Side-chain changes in a minibinder against a Nocardioides alpha/beta fold hydrolase

The target is an alpha/beta fold hydrolase from Nocardioides.

Target sequence: MTAAGPPLVERHVVRVGGGGSVHLRAVAMDGDAGGDASAVPPLVLVHQSPLSSRRFTPLLAELGSWTRALAPDTPGYGDSPPLATETTVDDLAATLWAAIDAMAAGPVRILGRATGAVLAAAMTADRPDRVRHLVLHGVPLYTAEEAQSRLRDFAPPYVPDEEGTHLQWIWQRVRGEYPWAPPELVTSFVADYLAAGPDFATAYRAMWRYNLDDALRTIGDANVRTTLLAGGRDRIGFMHERARRRITWADERVLPEATDFVAEQDPVGFSRLLREVFAEEHLSGHER

Starting binder sequence: MIDFEGLSPEEVFEKLAEYFREHFPGMNLDDLDDADFDSPEEAFQKFYRRFYQYFFDGGDLSFEEQLFFYRQMYALYRQFRKQ

The predicted pose of the binder on its target:
Amino acid sequence: MTAAGPPLVERHVVRVGGGGSVHLRAVAMDGDAGGDASAVPPLVLVHQSPLSSRRFTPLLAELGSWTRALAPDTPGYGDSPPLATETTVDDLAATLWAAIDAMAAGPVRILGRATGAVLAAAMTADRPDRVRHLVLHGVPLYTAEEAQSRLRDFAPPYVPDEEGTHLQWIWQRVRGEYPWAPPELVTSFVADYLAAGPDFATAYRAMWRYNLDDALRTIGDANVRTTLLAGGRDRIGFMHERARRRITWADERVLPEATDFVAEQDPVGFSRLLREVFAEEHLSGHER
Amino acid sequence: MIDFEGLSPEEVFEKLAEYFREHFPGMNLDDLDDADFDSPEEAFQKFYRRFYQYFFDGGDLSFEEQLFFYRQMYALYRQFRKQ
Repeated sequence: MTAAGPPLVERHVVRVGGGGSVHLRAVAMDGDAGGDASAVPPLVLVHQSPLSSRRFTPLLAELGSWTRALAPDTPGYGDSPPLATETTVDDLAATLWAAIDAMAAGPVRILGRATGAVLAAAMTADRPDRVRHLVLHGVPLYTAEEAQSRLRDFAPPYVPDEEGTHLQWIWQRVRGEYPWAPPELVTSFVADYLAAGPDFATAYRAMWRYNLDDALRTIGDANVRTTLLAGGRDRIGFMHERARRRITWADERVLPEATDFVAEQDPVGFSRLLREVFAEEHLSGHER
Repeated sequence: MIDFEGLSPEEVFEKLAEYFREHFPGMNLDDLDDADFDSPEEAFQKFYRRFYQYFFDGGDLSFEEQLFFYRQMYALYRQFRKQ
């Protein structure tokens, strides 16, 4: 029986190889959740760029009632230092695994959001036997032509100046990207942009250079249980049809009211949905 | 900017399209004339997502044009929400 409020979201910094470190937000499983806590694979949450694991804080608080959860900051974002070498998806995935290994043994479940879905897919393709269930929330699938265009033109680094005009520019960009978000949430997003530094698009460029199609083939060949989540109010929701056509082995869940920030918008409902998704792991898509 | 009071969903979408057509004359915005909306809010959201998809899927906008879009979109949303 818990006499206190919801489980605390803890922060950890773990060492990874090469002198690097990774910051994580984490929640322990509530002892009153029923069943053997050590038998429940922890849920790893991989955030979108250029944000951070801060996006998952209210969701983590809800998840603790039924699972352990870990939300690493991708290297170069939040409170994780950048990689010492050029950023690639493979190096990010390996570094995230090193951080997860420092926190947990055995199989995990992974949810990745947008850029984080690409990293989650890369992590899964790298170590499919470690992943009980992969959840892709808004996975971007670019053609080669689209990726090249983005590498050329997307999000040039901001330039700090004596007058602080870069802060106004960042605010205006984020405010306009998330018009439905309340101003305190927009402020929190801006804090993540600033933490990422002037070249906040680094992980996007790594993503556009990455062969996601190969990773998806590996995941399918390994029969890793896969679920696609789509939000009806998500600004990248147009990618869902591409994901459905490419990732044909995956189950599908559509959330008509979910925005880009569903983990902050409705952490209770999102936690409940994820619990349902994972409770169905023994079922095939035909039994629905 | 735009007086949204009393507009049908179709009128909301059309007013937004007219506003941005003036400011982005080099872009083909004719594809934004989708009229299948259940509410004025849905029309606003569909316009935003369709225009944002244009950036995301290959709109070749300069940094200044992107900033103009972000500023204007939020200003219009604020007007829409007040009405």

Every structure and binding effect described here is predicted by computation, not measured.

1. Judged against the starting design, changing the binder's Y to F at position 52 and Y to E at position 74 confers diminished predicted binding. Originally, Y52 in helix 2 lies against target R235 and Y74 in helix 3 against target R175 and P179, each hydrogen bonding to its arginine. F lacks the hydroxyl, while E gives up the ring. The mutant cannot be placed reliably on the target, so its contacts are unknown, and the starting design remains the working design.

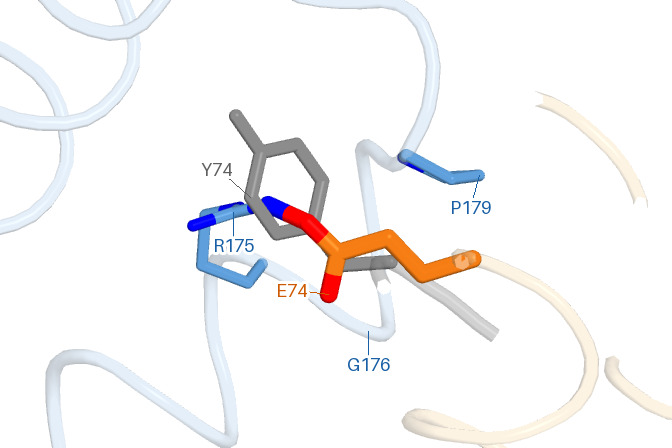
Y to E at binder position 74 beside target R175, G176 and P179, with the old side chain gray, the new one orange and target residues blue. These views use one predicted model apiece and draw its polar contacts as dashes; a bond that most other predictions lack is treated as absent in the text.

2. The next mutant carries Y to V at position 52 and Y to R at position 77, and is predicted to be a looser binder than the working design. V is probably too short to cover target R235. R puts a charge where Y77, in helix 3, meets the largely nonpolar rings of target P179 and W180. With no dependable model of the complex, either change could be responsible. Both are dropped.

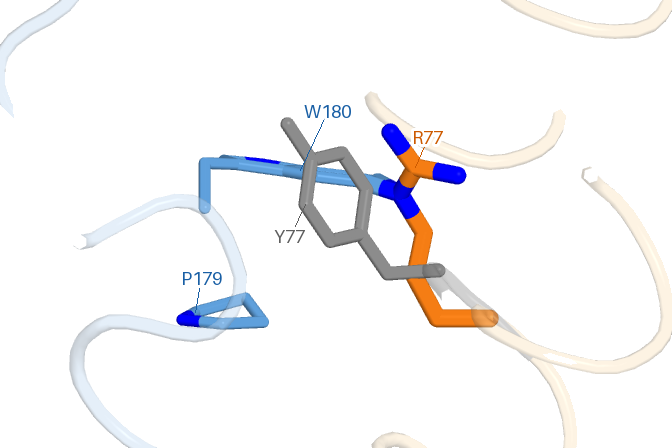
Y to R at binder position 77, with target P179 and W180.

3. With Y to V at position 48 and Y to M at position 77, predicted binding worsens. From helix 2, Y48 hydrogen bonds to the backbone of target G176 and E177 and contacts target P179, W180 and R235. V has neither that reach nor a hydroxyl, and M is nonpolar but lacks the flat face of Y77. These losses may explain the result, although the mutant's placement is uncertain. Neither change is kept.

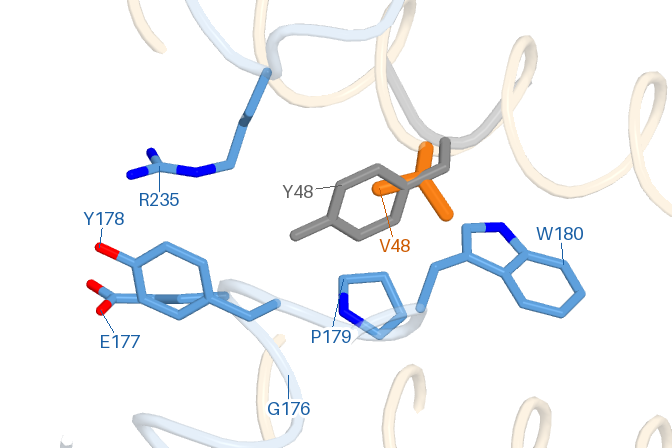
Y to V at binder position 48, with target G176 through W180 and R235.

4. The mutant with F to E at position 55 and R to G at position 71 is set against the working design, and its predicted binding is inferior. F55, in helix 2, bonds to target R150 through its own backbone, which does not explain a side-chain preference. R71, in helix 3, contacts and hydrogen bonds to target Q172. G removes that side chain and tends to destabilize helices. No trustworthy bound arrangement emerges, and both changes are discarded.

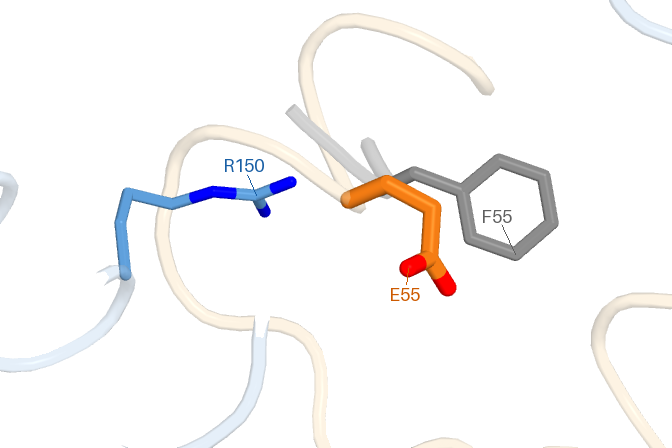
F to E at binder position 55, with target R150.

5. Judged against the working design, Q to E at position 53 with A to F at position 75 confers improved predicted binding. E53, in helix 2, rests against target F238 just as Q53 does. Position 75, in helix 3, has no consistent target contact with either residue, and binder F56 loses its contact with target M239. The contacts do not explain the gain. This mutant becomes the working design.

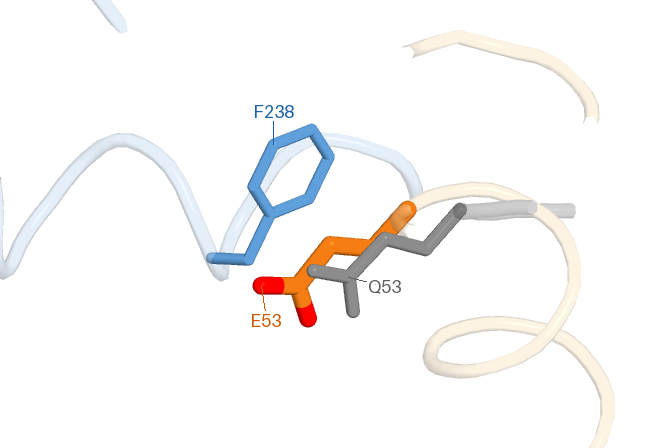
Q to E at binder position 53, with target F238.

6. Under evaluation next are L to A at position 67 and R to L at position 71, which give a much looser predicted binder. In the working design, L67 in helix 3 fits against target W169, Q172 and R173, while R71 touches Q172. A offers far less nonpolar surface, and L at 71 lacks the long polar side chain, as G does in mutant 4. Either loss may matter, but the complex cannot be modelled with confidence. The pair is set aside.

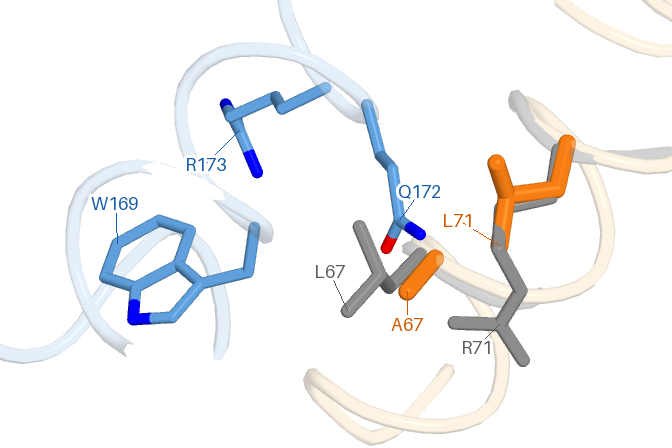
L to A at binder position 67 and R to L at position 71, overlaid on the earlier design's pose, with target W169, Q172 and R173.

7. With L to N at position 61 and Y to R at position 77, predicted binding worsens sharply. L61, in the loop between helices 2 and 3, only grazes target D153, whereas Y77 lies against target P179 and W180. The mutant's position on the target is unresolved. Together with mutants 2 and 3, this suggests that position 77 benefits from its ring, though it is never changed alone. The working design stands.

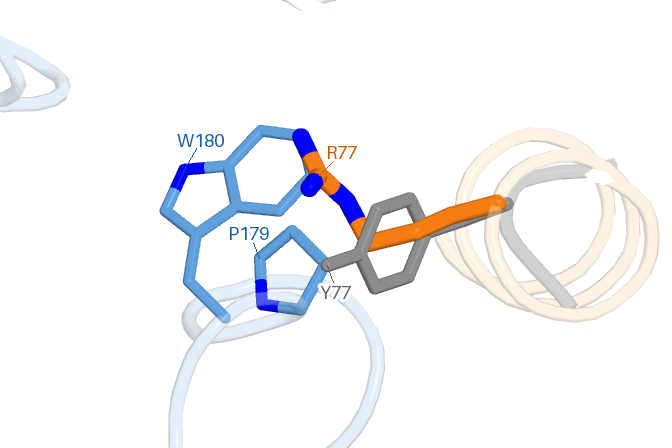
Y to R at binder position 77, overlaid on the earlier design's pose, with target P179 and W180.

8. When the mutant with E to G at position 53 and L to A at position 61 is compared with the working design, its predicted binding is far inferior. G removes the side chain that meets target F238 and may loosen helix 2. L61 has little target contact to lose, so any role it has may lie in supporting the binder's own fold. Again there is no reliable bound model, and neither change is retained.

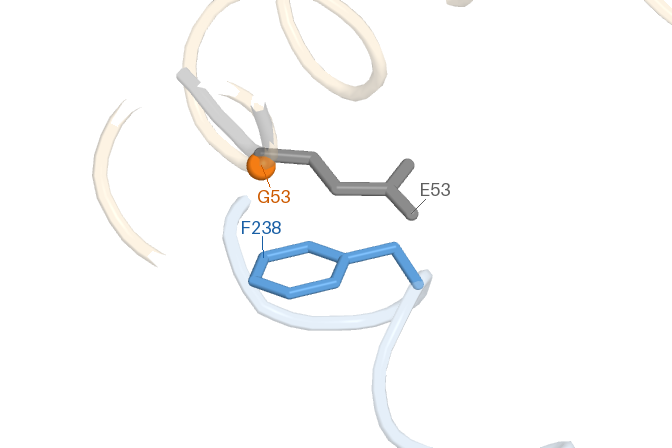
E to G at binder position 53, with target F238.

9. Relative to the working design, Q to M at position 45 with D to T at position 57 confers improved predicted binding. Both lie in helix 2. M45 keeps the contact with target W180 and adds target R233, while T57 keeps target F238 and adds target E146. Flexible, nonpolar M plausibly suits the tryptophan ring, and T removes a negative charge near the acidic E146. Either could outweigh the loss of a hydrogen bond from the backbone of binder F56 to target R150. Both changes are carried forward.

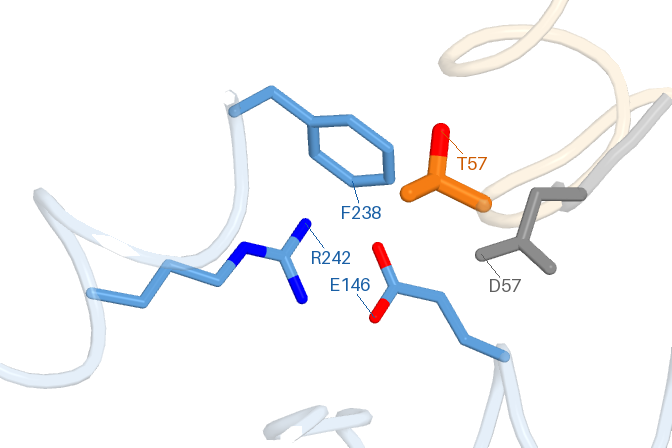
D to T at binder position 57, with the old binder overlaid on the new pose and target E146, F238 and R242 shown.

10. The next mutant combines E to D at position 42 with F to Q at position 56, both in helix 2, and is predicted to be a tighter binder than the working design. Position 42 has no persistent target contact before or after. F56 lies against target Y142, I236 and F238, whereas Q56 retains F238, gives up I236 and hydrogen bonds to Y142. Pairing an amide with that tyrosine is a plausible source of the gain, though it is not tested alone. Both changes join the working design.

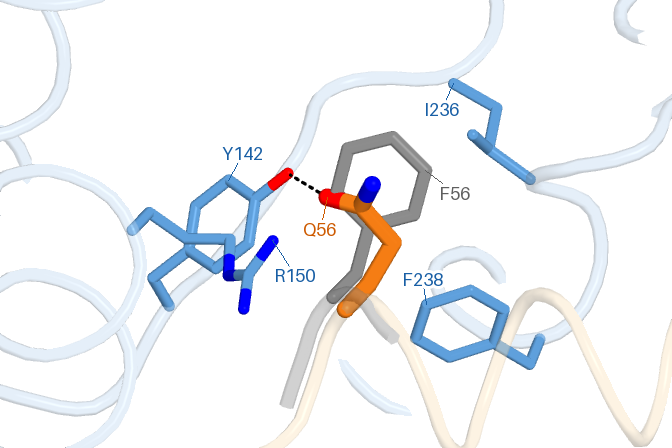
F to Q at binder position 56, with target Y142, R150, I236 and F238.

11. With M to L at position 45 and Y to S at position 70, predicted binding worsens. L45 preserves the contacts with target W180 and R233. In helix 3, however, Y70 spans target R173, G176 and E177, while the small S reaches only G176. Binder D60 also loses its salt bridge with target R152, and binder Q66 its hydrogen bond to the backbone of target D153. Removal of the ring is the likelier cause, and the working design is unchanged.

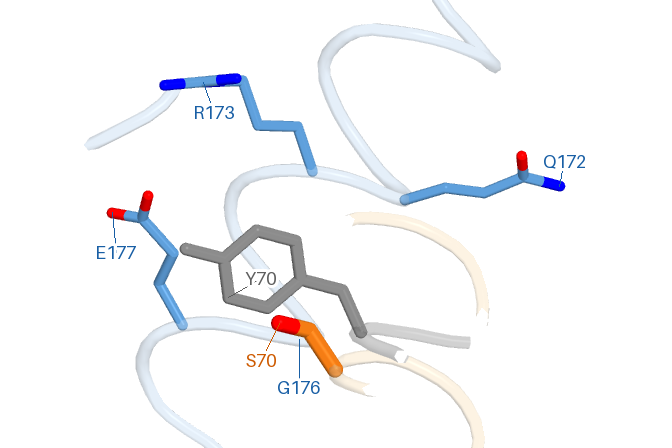
Y to S at binder position 70, with target Q172, R173, G176 and E177.

12. The mutant with R to Q at position 49 and Y to W at position 74 is set against the working design, and its predicted binding is superior. R49, in helix 2, hydrogen bonds to the backbone of target G232 and contacts target R233 and D234. Q49 gives up that packing but bonds to the backbone of both G232 and D234, and it removes a positive charge from an arginine-rich region. W74 loses the hydrogen bond to target R175 yet still covers R175 and P179, so a ring may matter more here than a hydroxyl, consistent with mutant 1. Binder Y48 loses its bond to the target G176 backbone. Both changes are kept, with their separate contributions unknown.

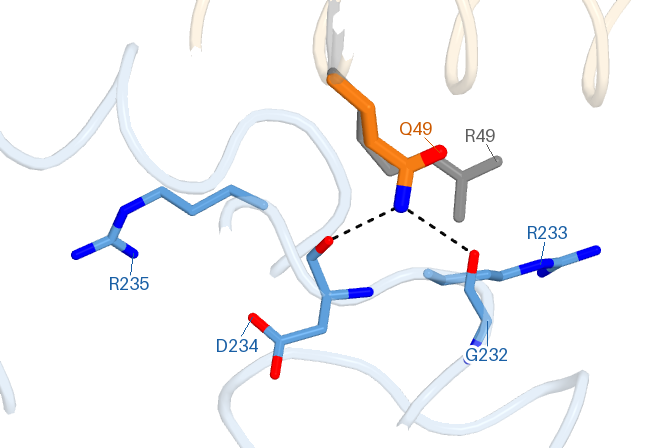
R to Q at binder position 49, with target G232, R233, D234 and R235.

13. Judged against the working design, G to E at position 59 with R to K at position 81 confers diminished predicted binding. G59, in the loop, has no lasting target contact, and E merely brushes target S149 and R150. Position 81, in helix 3, has none with either residue. Elsewhere, binder E41 gains packing and a salt bridge with target R233, and Y48 regains its bond to target G176, while binder L67 loses target R173. These shifts do not clearly explain the decline, though the loop may need glycine's flexibility. Neither change is adopted.

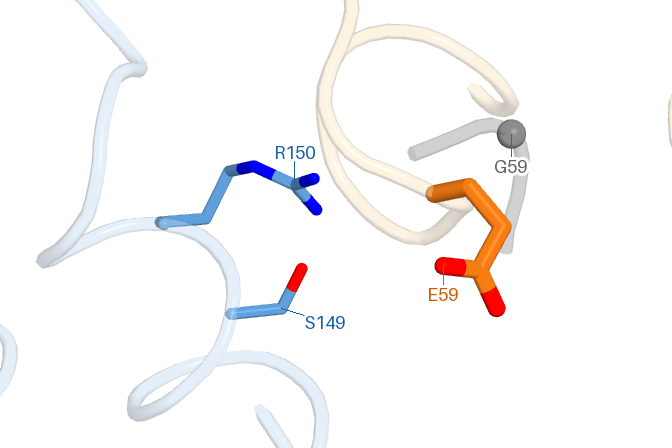
G to E at binder position 59, with target S149 and R150.

14. The mutant under evaluation has Y to K at position 48 and Q to D at position 56, and is predicted to be a much looser binder than the working design. Y48 bonds to the backbone of target E177 and sits against E177, W180 and R235. K removes the ring, as V does in mutant 3, and brings a positive charge toward R235. D is shorter than Q, may not reach target Y142, and puts a charge beside target F238. These explanations are tentative because the mutant has no well-defined placement. Both changes are dropped.

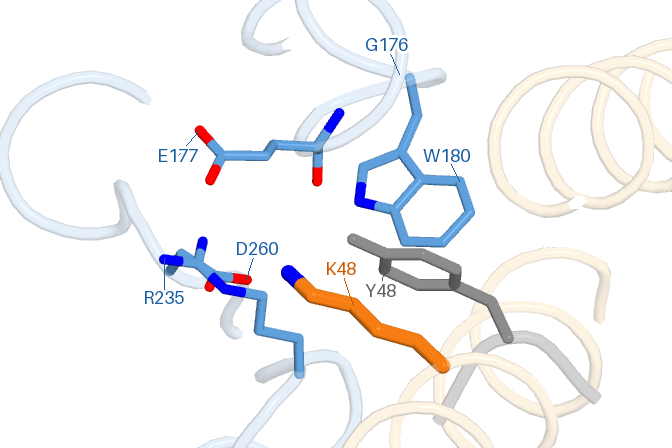
Y to K at binder position 48, overlaid on the earlier design's pose, with target G176, E177, W180, R235 and D260.

The best design overall is mutant 12, which also carries the changes from mutants 5, 9 and 10. Its predicted binding is far better than that of the starting design, and its interface is modelled with confidence.

Final binder sequence: MIDFEGLSPEEVFEKLAEYFREHFPGMNLDDLDDADFDSPEDAFMKFYQRFYEYFQTGGDLSFEEQLFFYRQMWFLYRQFRKQ

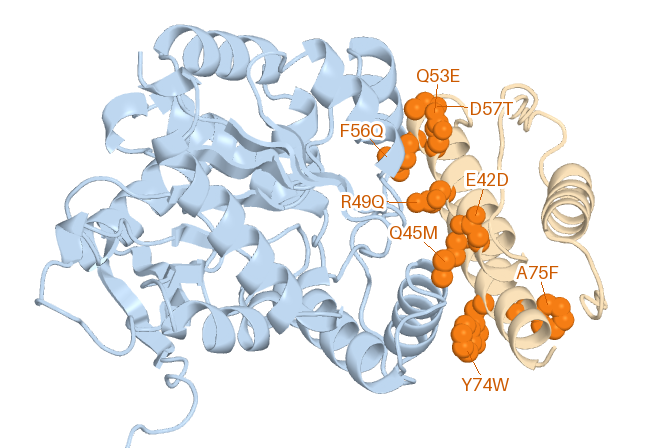
The final complex, with the target pale blue, the binder pale orange and side chains that differ from the start as orange spheres.

The predictions favor a binder that presents aromatic rings from helices 2 and 3: Y48 and Y77 at target W180, Y52 at target R235, Y70 across target R173, G176 and E177, and W74 over target R175 and P179. Binder F63 and L67 add nonpolar contact around target W169 and R173, respectively, and M45 and E53 lie against target W180 and F238. Neutral polar side chains appear to suit binder positions 49, 56 and 57, with Q bonding to the target backbone at G232 and D234, Q bonding to target Y142, and T lying beside target E146. Binder D60, Q66 and R71 supply polar links to target R152, D153 and Q172.

Because all changes come in pairs, preferences at single positions remain inferences. With that limit, the predictions argue against small or charged replacements for the interface tyrosines, removal of the Y52 hydroxyl, shortening of L67 or R71, glycine at helical contact positions, aspartate at 56 or 57, and replacement of G59 or L61 in the binder's loop.